Client: The site on this type-4 uracil-DNA glycosylase from a Gemmatimonadota bacterium mixes arginines and acidic groups with exposed aromatic rings. How does a minibinder satisfy such varied chemistry?

The target sequence is: MVESGRTAASSERSSGPAGAPAAASAPSPAARVVAPWEGDPARADSLGGLHDLYAACERCALGKTRKNFVFGVGAADARVMFVGEAPGRDEDLQGEPFVGAAGQLLNKILAAIEFAREDVYIANILKCRPPGNRDPRPEEIASCEPILRRQIELIRPVVLCTLGAFAARTMLGVTSGISRLRGRVHDYRGIPLVATYHPAALLRNPAWKRPTWEDVQLLRREYDARVGGAGGSS

The starting binder is: MLESLIAHLEKKYGGNNYLMREARRLLAVKEYVEKDPDFQELVKRIVNGEYTSDDIEEYLYQFYEKYKKKLQ

The two are predicted to dock like this:
């Protein structure tokens, strides 16, 4: 008597491919998120998609105290990005980075180096205002910085500019103060990065305007070298 | 005055490791920095709340750099 299991195994193979178990193809729990913002920013394939995933973000406690998520503003194909620390009061109220007095000064700086605000991209390390404008905490940075990293990956700027020591340290992974970091070209994942003072600091400390002017001229030269220089508007 | 400034900053910004490191580092040049009129004025403005933690850190770094050669 040869009643081998081979006949049953053959039947199971025949029916298996057409009805492949969903369990074998089901996403792992780590790949599925309860809320859109709980997952990996790297899964977003567009800047708009990234924004949609994180619009209601509560990855850290700041999501419970902010008025608005300040994702960033500007061209999705910008060749230059400016990165600050975190939203202030005006930014939190309006949902846009750099819209207060410091933002108005940034616009003048952009114009002086022949950039239109709408042609660049402006963002912060943190997307949510710390209560009372306190300094960001390490856990807030760790939760939020990956969103900025994905913004940079999606926008693909040819140069970066950090505004203030906090942004520069975070992006460069260093402990140095802004005086040591400004005035030269750094590297962020193959992208030239120029660090300078935060525009809000220039409002309080006018003596720092001249070094900032030197830094943004350096930024403009790095930009011109990468886009051929002939494309700049006069 | 420097120890009082450090205590003030610790109370307000104690979780800011970069700021507090710069503040404590100034102890090495305490004798020079406390006599500096610009530093004395800076301390008054800090206590009055005129600066952010980043402004304070940058100024404290600059004062340390000004006097650090006295340690050699």
């Amino acid at each position: 008597m040869v009643e081998s299991g081979r006949t049953a195994a053959s039947s199971e193979r025949s029916s298996g491919p057409a009805g492949a178990p969903a369990a074998a193809s089901a996403p792992s729990p780590a790949a599925r998120v309860v809320a859109p913002w709980e997952g990996d920013p790297a899964r977003a394939d567009s800047l708009g998609g990234l924004h949609d995933l994180y619009a209601a973000c509560e990855r850290c406690a700041l999501g419970k105290t902010r008025k608005n998520f300040v994702f960033g503003v500007g061209a999705a194909d910008a060749r230059v990005m400016f990165v600050g620390e975190a939203p202030g009061r005006d930014e939190d109220l309006q949902g846009e980075p750099f819209v207060g007095a410091a933002g108005q000064l940034l616009n003048k700086i952009l114009a002086a180096i022949e950039f239109a605000r709408e042609d660049v991209y402006i963002a912060n390390i943190l997307k949510c205002r710390p209560p009372g404008n306190r300094d960001p905490r390490p856990e807030e940075i760790a939760s939020c910085e990956p969103i900025l990293r994905r913004q940079i990956e999606l926008i693909r700027p040819v140069v970066l500019c950090t505004l203030g020591a906090f942004a520069a340290r975070t992006m460069l992974g260093v402990t140095s103060g802004i005086s040591r970091l400004r005035g030269r070209v750094h590297d962020y994942r193959g992208i030239p990065l120029v660090a300078t003072y935060h525009p809000a600091a220039l409002l309080r400390n006018p003596a720092w305007k001249r070094p900032t002017w030197e830094d943004v001229q350096l930024l403009r030269r790095e930009y011109d070298a990468r886009v051929g220089g002939a494309g700049g508007s006069s | 005055m420097l120890e009082s400034l450090i205590a003030h900053l610790e109370k307000k910004y104690g979780g800011n490791n970069y700021l507090m490191r710069e503040a404590r580092r100034l102890l090495a040049v305490k004798e020079y920095v406390e006599k500096d009129p610009d530093f004395q004025e800076l301390v008054k403005r800090i206590v009055n709340g005129e600066y952010t933690s980043d402004d304070i850190e940058e100024y404290l770094y600059q004062f340390y750099e000004k006097y650090k050669k006295k340690l050699q």

Consultant: Take it swap by swap. All structures and binding changes here are computed, not measured. Swaps are always in the binder, and each step is judged against the parent sequence, the best design so far.

Client: The first step pairs Glu50 to Met with Tyr61 to Arg. Loop residue Glu50 grazes target Arg204; Tyr61, in helix 4, rests on target Ser179 and Arg180, hydrogen-bonding to the latter. Beneficial, detrimental or neutral?

Consultant: Strongly detrimental, by prediction, with no reliable placement of the binder. Arg61 may repel target Arg180, but the two swaps cannot be separated.

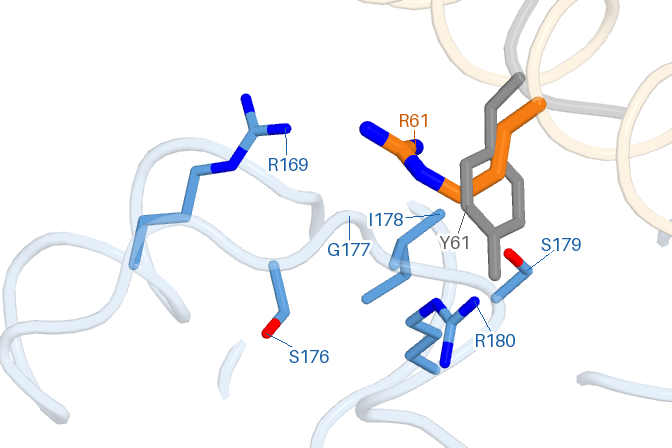
Tyr61 to Arg near Ser179 and Arg180, with the old side chain gray, the new orange and target residues blue. In every panel, a dashed line is a polar contact in that particular model; the text follows the consensus of the predictions, so the two can differ.

Client: Asp55, in helix 4, forms a salt bridge with target Arg204. Does Asp55 to His weaken binding?

Consultant: Yes, predicted binding is far weaker, and the docking becomes uncertain. Mostly uncharged histidine probably cannot replace that charge pairing.

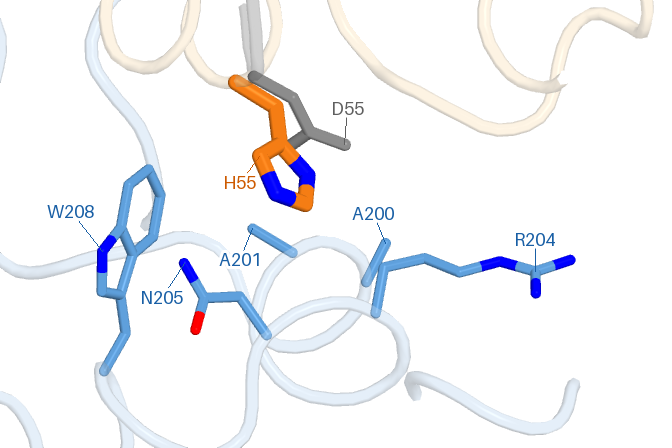
Asp55 to His near target Arg204 and Asn205.

Client: Ser53, early in helix 4, hydrogen-bonds to target Asp135. How does Ser53 to Asn rank?

Consultant: Level with the parent sequence in the model. Asparagine keeps the bond, so either neutral donor seems adequate.

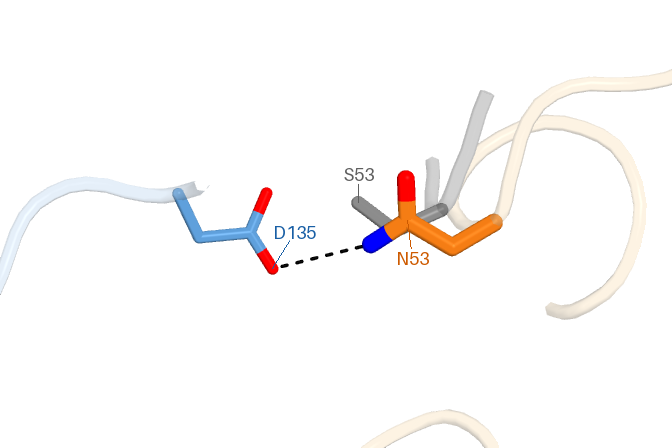
Ser53 to Asn beside target Asp135.

Client: Are Val47 to Lys and Asp55 to Glu together harmful or helpful? Val47, in helix 3, has no lasting target contact; Asp55 pairs with target Arg204.

Consultant: Neither, the prediction suggests. Lys47 stays clear, while Glu55 keeps the salt bridge, touches target Ala201 and Trp208, and hydrogen-bonds to target Asn205. Retaining the charge may matter more than adding contacts.

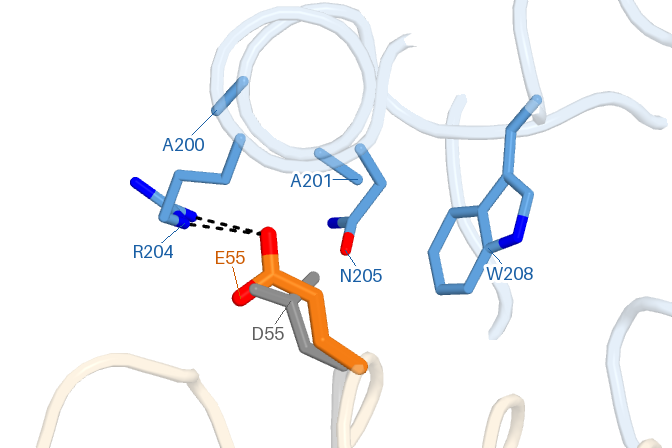
Asp55 to Glu among target Ala201, Arg204, Asn205 and Trp208.

Client: Is Ser53 to Asp likely to be harmful, given that serine's bond to target Asp135?

Consultant: Yes, likely harmful, and no dependable complex emerges. Unlike serine or asparagine, aspartate presumably repels the target's carboxylate.

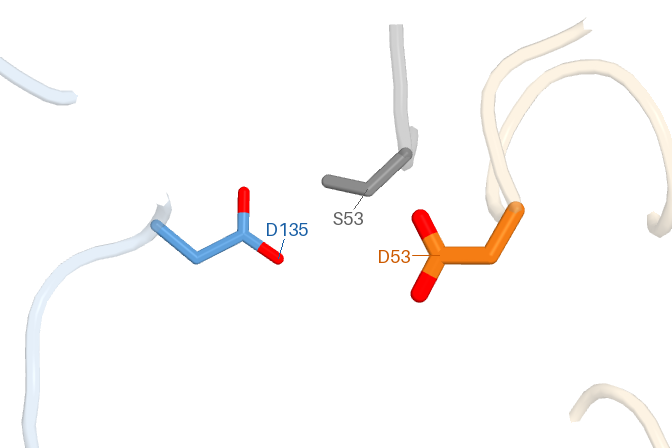
Ser53 to Asp beside target Asp135.

Client: Choose a label for His8 to Asp with Asp54 to Glu. His8, in helix 1, makes no steady target contact; Asp54, in helix 4, lies near the like-charged target Glu85.

Consultant: Beneficial, as modelled, and both enter the parent sequence. Glu54 remains near Glu85 but now lies against target Ala165 and hydrogen-bonds to its backbone. The extra reach is a plausible cause, though Asp8, still off the interface, could contribute.

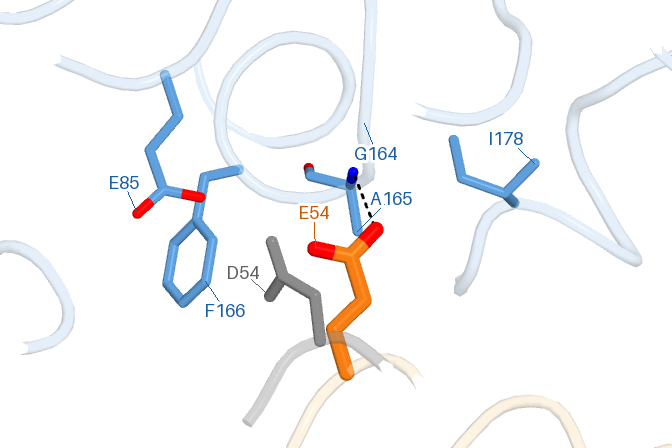
Asp54 to Glu near target Glu85 and Ala165.

Client: Tyr59, in helix 4, touches target Asn205 and Trp208 and hydrogen-bonds to the asparagine. Does Tyr59 to Leu make a weaker binder?

Consultant: Not weaker; stronger, in fact, by prediction, so it is kept. Leucine retains only the Trp208 contact, while binder Gln62 gains contact with that ring and a bond to target Ser179. The smaller side chain may let the helix settle better.

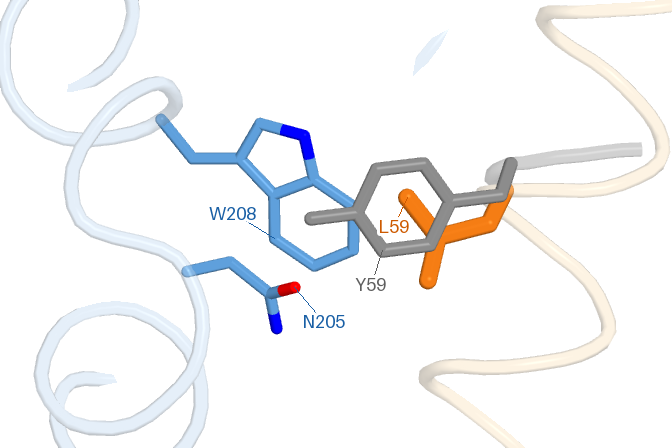
Tyr59 to Leu beside target Asn205 and Trp208.

Client: Glu58, in helix 4, hydrogen-bonds to target Tyr197 and to the side chain and backbone of target Ser179, and touches target Trp208. Where does Glu58 to Ile rank?

Consultant: Far below the parent sequence computationally, without a convincing bound arrangement. Isoleucine's side chain cannot accept hydrogen bonds, which probably leaves those polar groups unsatisfied.

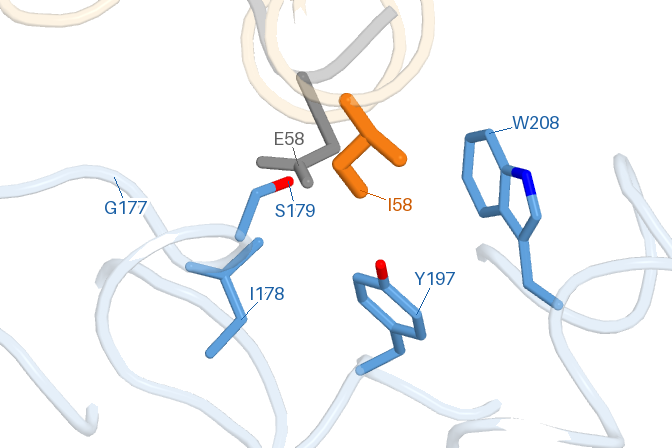
Glu58 to Ile near target Ser179, Tyr197 and Trp208.

Client: Is Glu50 to Gly harmful or helpful? The glutamate only brushes target Arg204.

Consultant: Neither, apparently, in the model. Glycine also brushes Arg204, so this side chain looks dispensable. Binder Ser53 loses its bond to target Asp135 without evident cost.

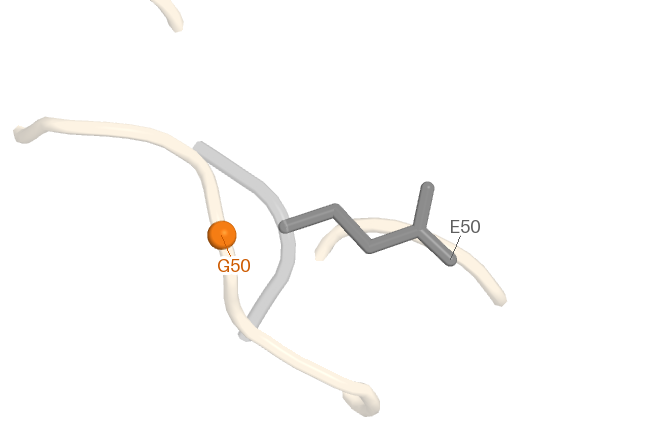
Glu50 to Gly, with no target residue close enough to draw.

Client: Loop residue Thr52 now sits just within reach of target Arg204. Is Thr52 to Trp likely to hurt?

Consultant: Yes, it is expected to. Tryptophan presses against target Ala200 and Arg204, but binder Glu58 loses its backbone bond to target Ser179, and binder Gln62 its bond to that serine. The bulk may nudge helix 4 aside.

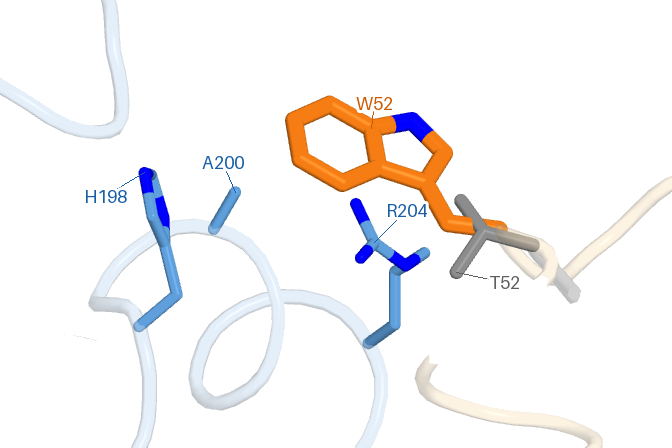
Thr52 to Trp near target Ala200 and Arg204.

Client: Leu59 leans on target Trp208. What label fits Leu59 to Phe?

Consultant: Detrimental, the calculation says. Phenylalanine touches target Asn205 as well as Trp208, as tyrosine does. Both rings trail leucine, suggesting that a compact aliphatic group fits better.

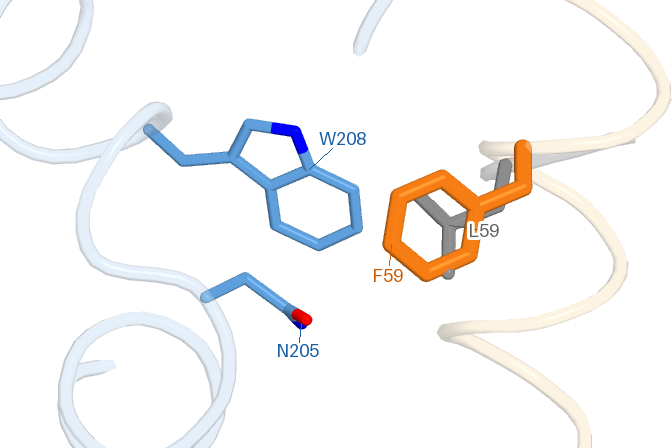
Leu59 to Phe beside target Asn205 and Trp208.

Client: Tyr18, in helix 2, lies against target Arg169 and Thr175. Would Tyr18 to Ala weaken binding?

Consultant: Yes, a weaker binder is predicted. Alanine hardly reaches Arg169; binder Arg21 loses its bond to the Thr175 backbone, and binder Gln62 its bond to target Ser179. The ring probably braces this edge of the interface.

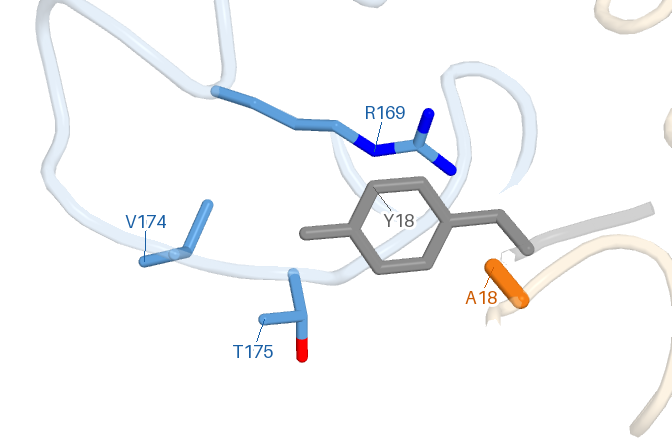
Tyr18 to Ala near target Arg169 and Thr175.

Client: Leu60, in helix 4, has no persistent contact with the target. How does Leu60 to Phe rank?

Consultant: Above the parent sequence in the prediction, so it is carried forward. Phenylalanine also stays off the target, though binder Tyr51 now meets target Asn205. The contacts hardly explain the gain; altered packing within the binder is one possibility.

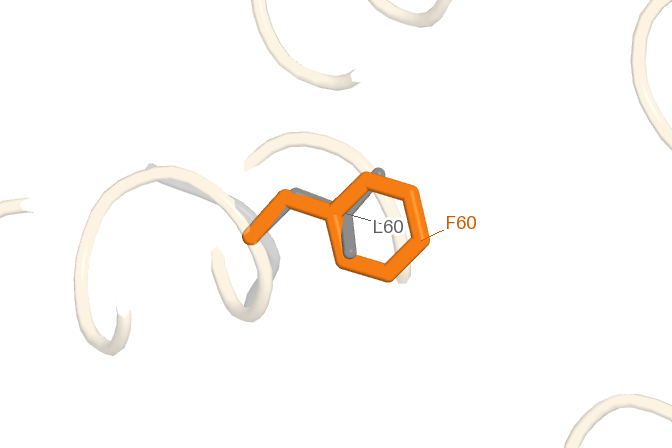
Leu60 to Phe, with no target residue close enough to draw.

Client: Tyr18 still rests on target Arg169 and Thr175. Is Tyr18 to Ser harmful or helpful?

Consultant: Very harmful, as computed. Serine scarcely meets Arg169, binder Arg21 again loses its backbone bond, and binder Tyr51 leaves target Asn205. New contacts from binder Glu58 to target Ser179 and Tyr197 do not compensate. As with alanine, the missing ring is the likely cause.

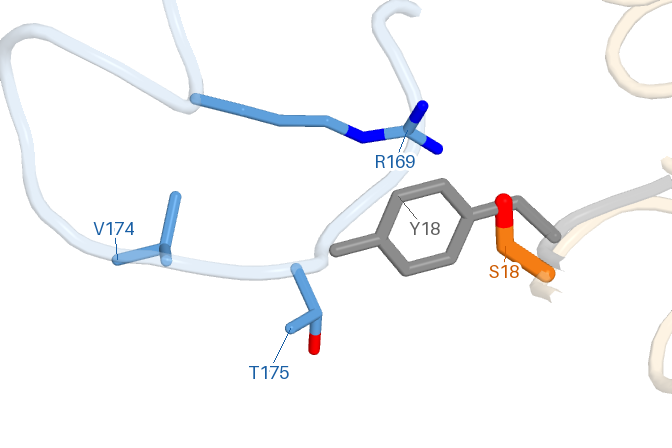
Tyr18 to Ser near target Arg169 and Thr175.

Client: Gln62, in helix 4, hydrogen-bonds to target Ser179, Tyr197 and Trp208, and lies against the tryptophan. Is Gln62 to Glu likely to be harmful?

Consultant: No, likely neutral. Glutamate keeps only the Trp208 bond; binder Asp55 gains contact with that ring, while binder Tyr51 leaves target Asn205. A polar group reaching Trp208 may suffice.

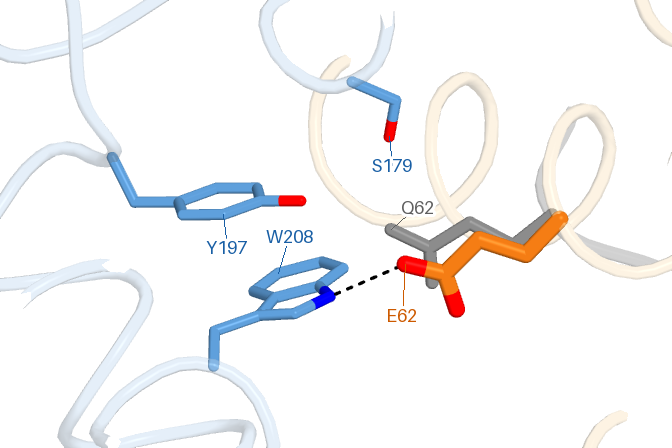
Gln62 to Glu near target Ser179, Tyr197 and Trp208.

Client: How would you label Glu50 to Asp with Glu58 to Gly? Glu50 skims target Arg204. Glu58 now nestles against target Gly177, Ile178 and Trp208, bonding to the Ile178 and Ser179 backbone and the serine hydroxyl.

Consultant: Severely detrimental in the model, which cannot place the binder with confidence. Neither swap is isolated, but earlier steps point toward position 58, where glycine removes the carboxylate and may loosen the helix.

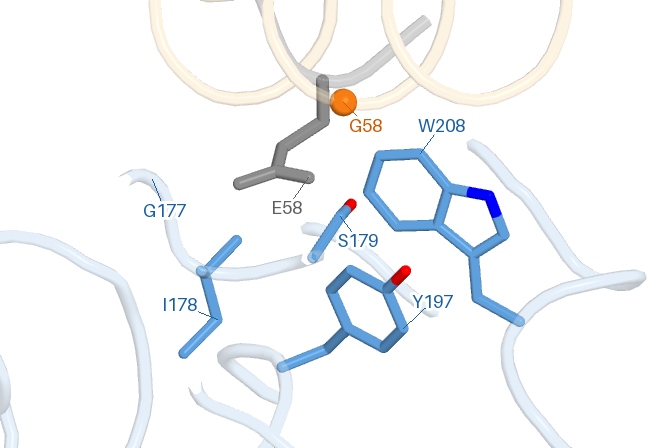
Glu58 to Gly near target Gly177, Ile178, Ser179 and Trp208.

Client: Tyr61 covers target Ser179 and Arg180. Is the binder weaker with Tyr61 to Lys?

Consultant: Yes, much weaker by prediction. Lysine bonds to Ser179 but brings positive charge close to Arg180, and binder Gln62 loses its hydrogen bonds to the target. Repulsion and lost ring packing would also fit the earlier arginine result.

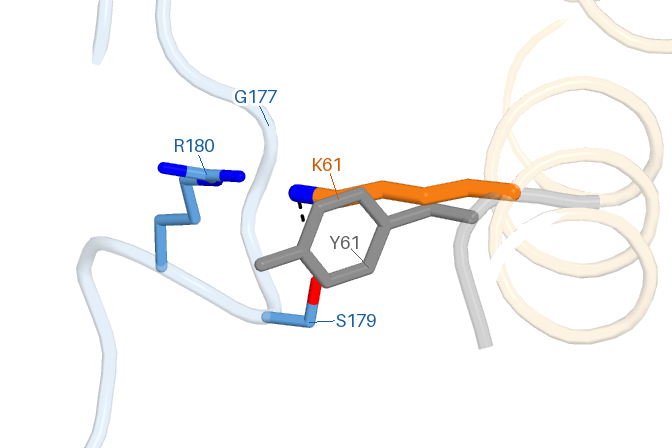
Tyr61 to Lys near target Ser179 and Arg180.

Client: Where does Gln62 to Ser rank, given the glutamine's bonds to target Ser179, Tyr197 and Trp208?

Consultant: Below the parent sequence, as modelled. Serine holds no steady target contact, although binder Glu54 newly touches target Gly164. It is probably too short to reach where glutamine and glutamate do.

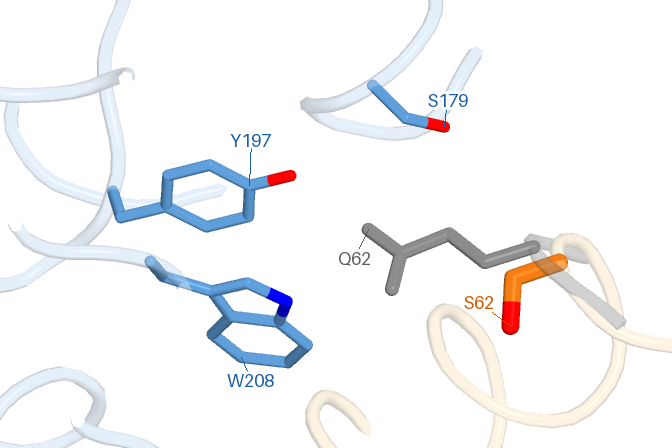
Gln62 to Ser near target Ser179, Tyr197 and Trp208.

Client: Which design comes out best overall?

Consultant: The one carrying His8 to Asp, Asp54 to Glu, Tyr59 to Leu and Leu60 to Phe. Its predicted binding is far better than the starting binder's, and its interface is modelled with confidence.

Its sequence is: MLESLIADLEKKYGGNNYLMREARRLLAVKEYVEKDPDFQELVKRIVNGEYTSEDIEELFYQFYEKYKKKLQ

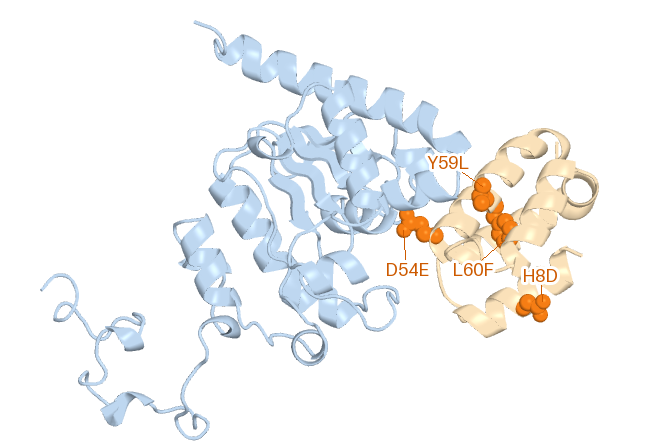
The final complex, with the target pale blue, the binder pale orange and changed side chains as orange spheres.

Client: So what does this target want?

Consultant: The predictions favor an acidic helix 4: Glu58 bonding around target Ser179, and an acid at 55 facing target Arg204. Glu57 pairs with target Arg169 but is untested, and Glu54 reaches target Ala165, though its benefit is not isolated. They also favor leucine at 59 and a long polar residue at 62 against target Trp208, tyrosines at 18 and 61 over target Arg169 and Arg180 respectively, and phenylalanine at 60 behind the interface.

They argue against losing the acids at 55 or 58, shrinking 18 or 62, placing rings at 52 or 59, and putting like charges together, as with aspartate at 53 or a basic residue at 61.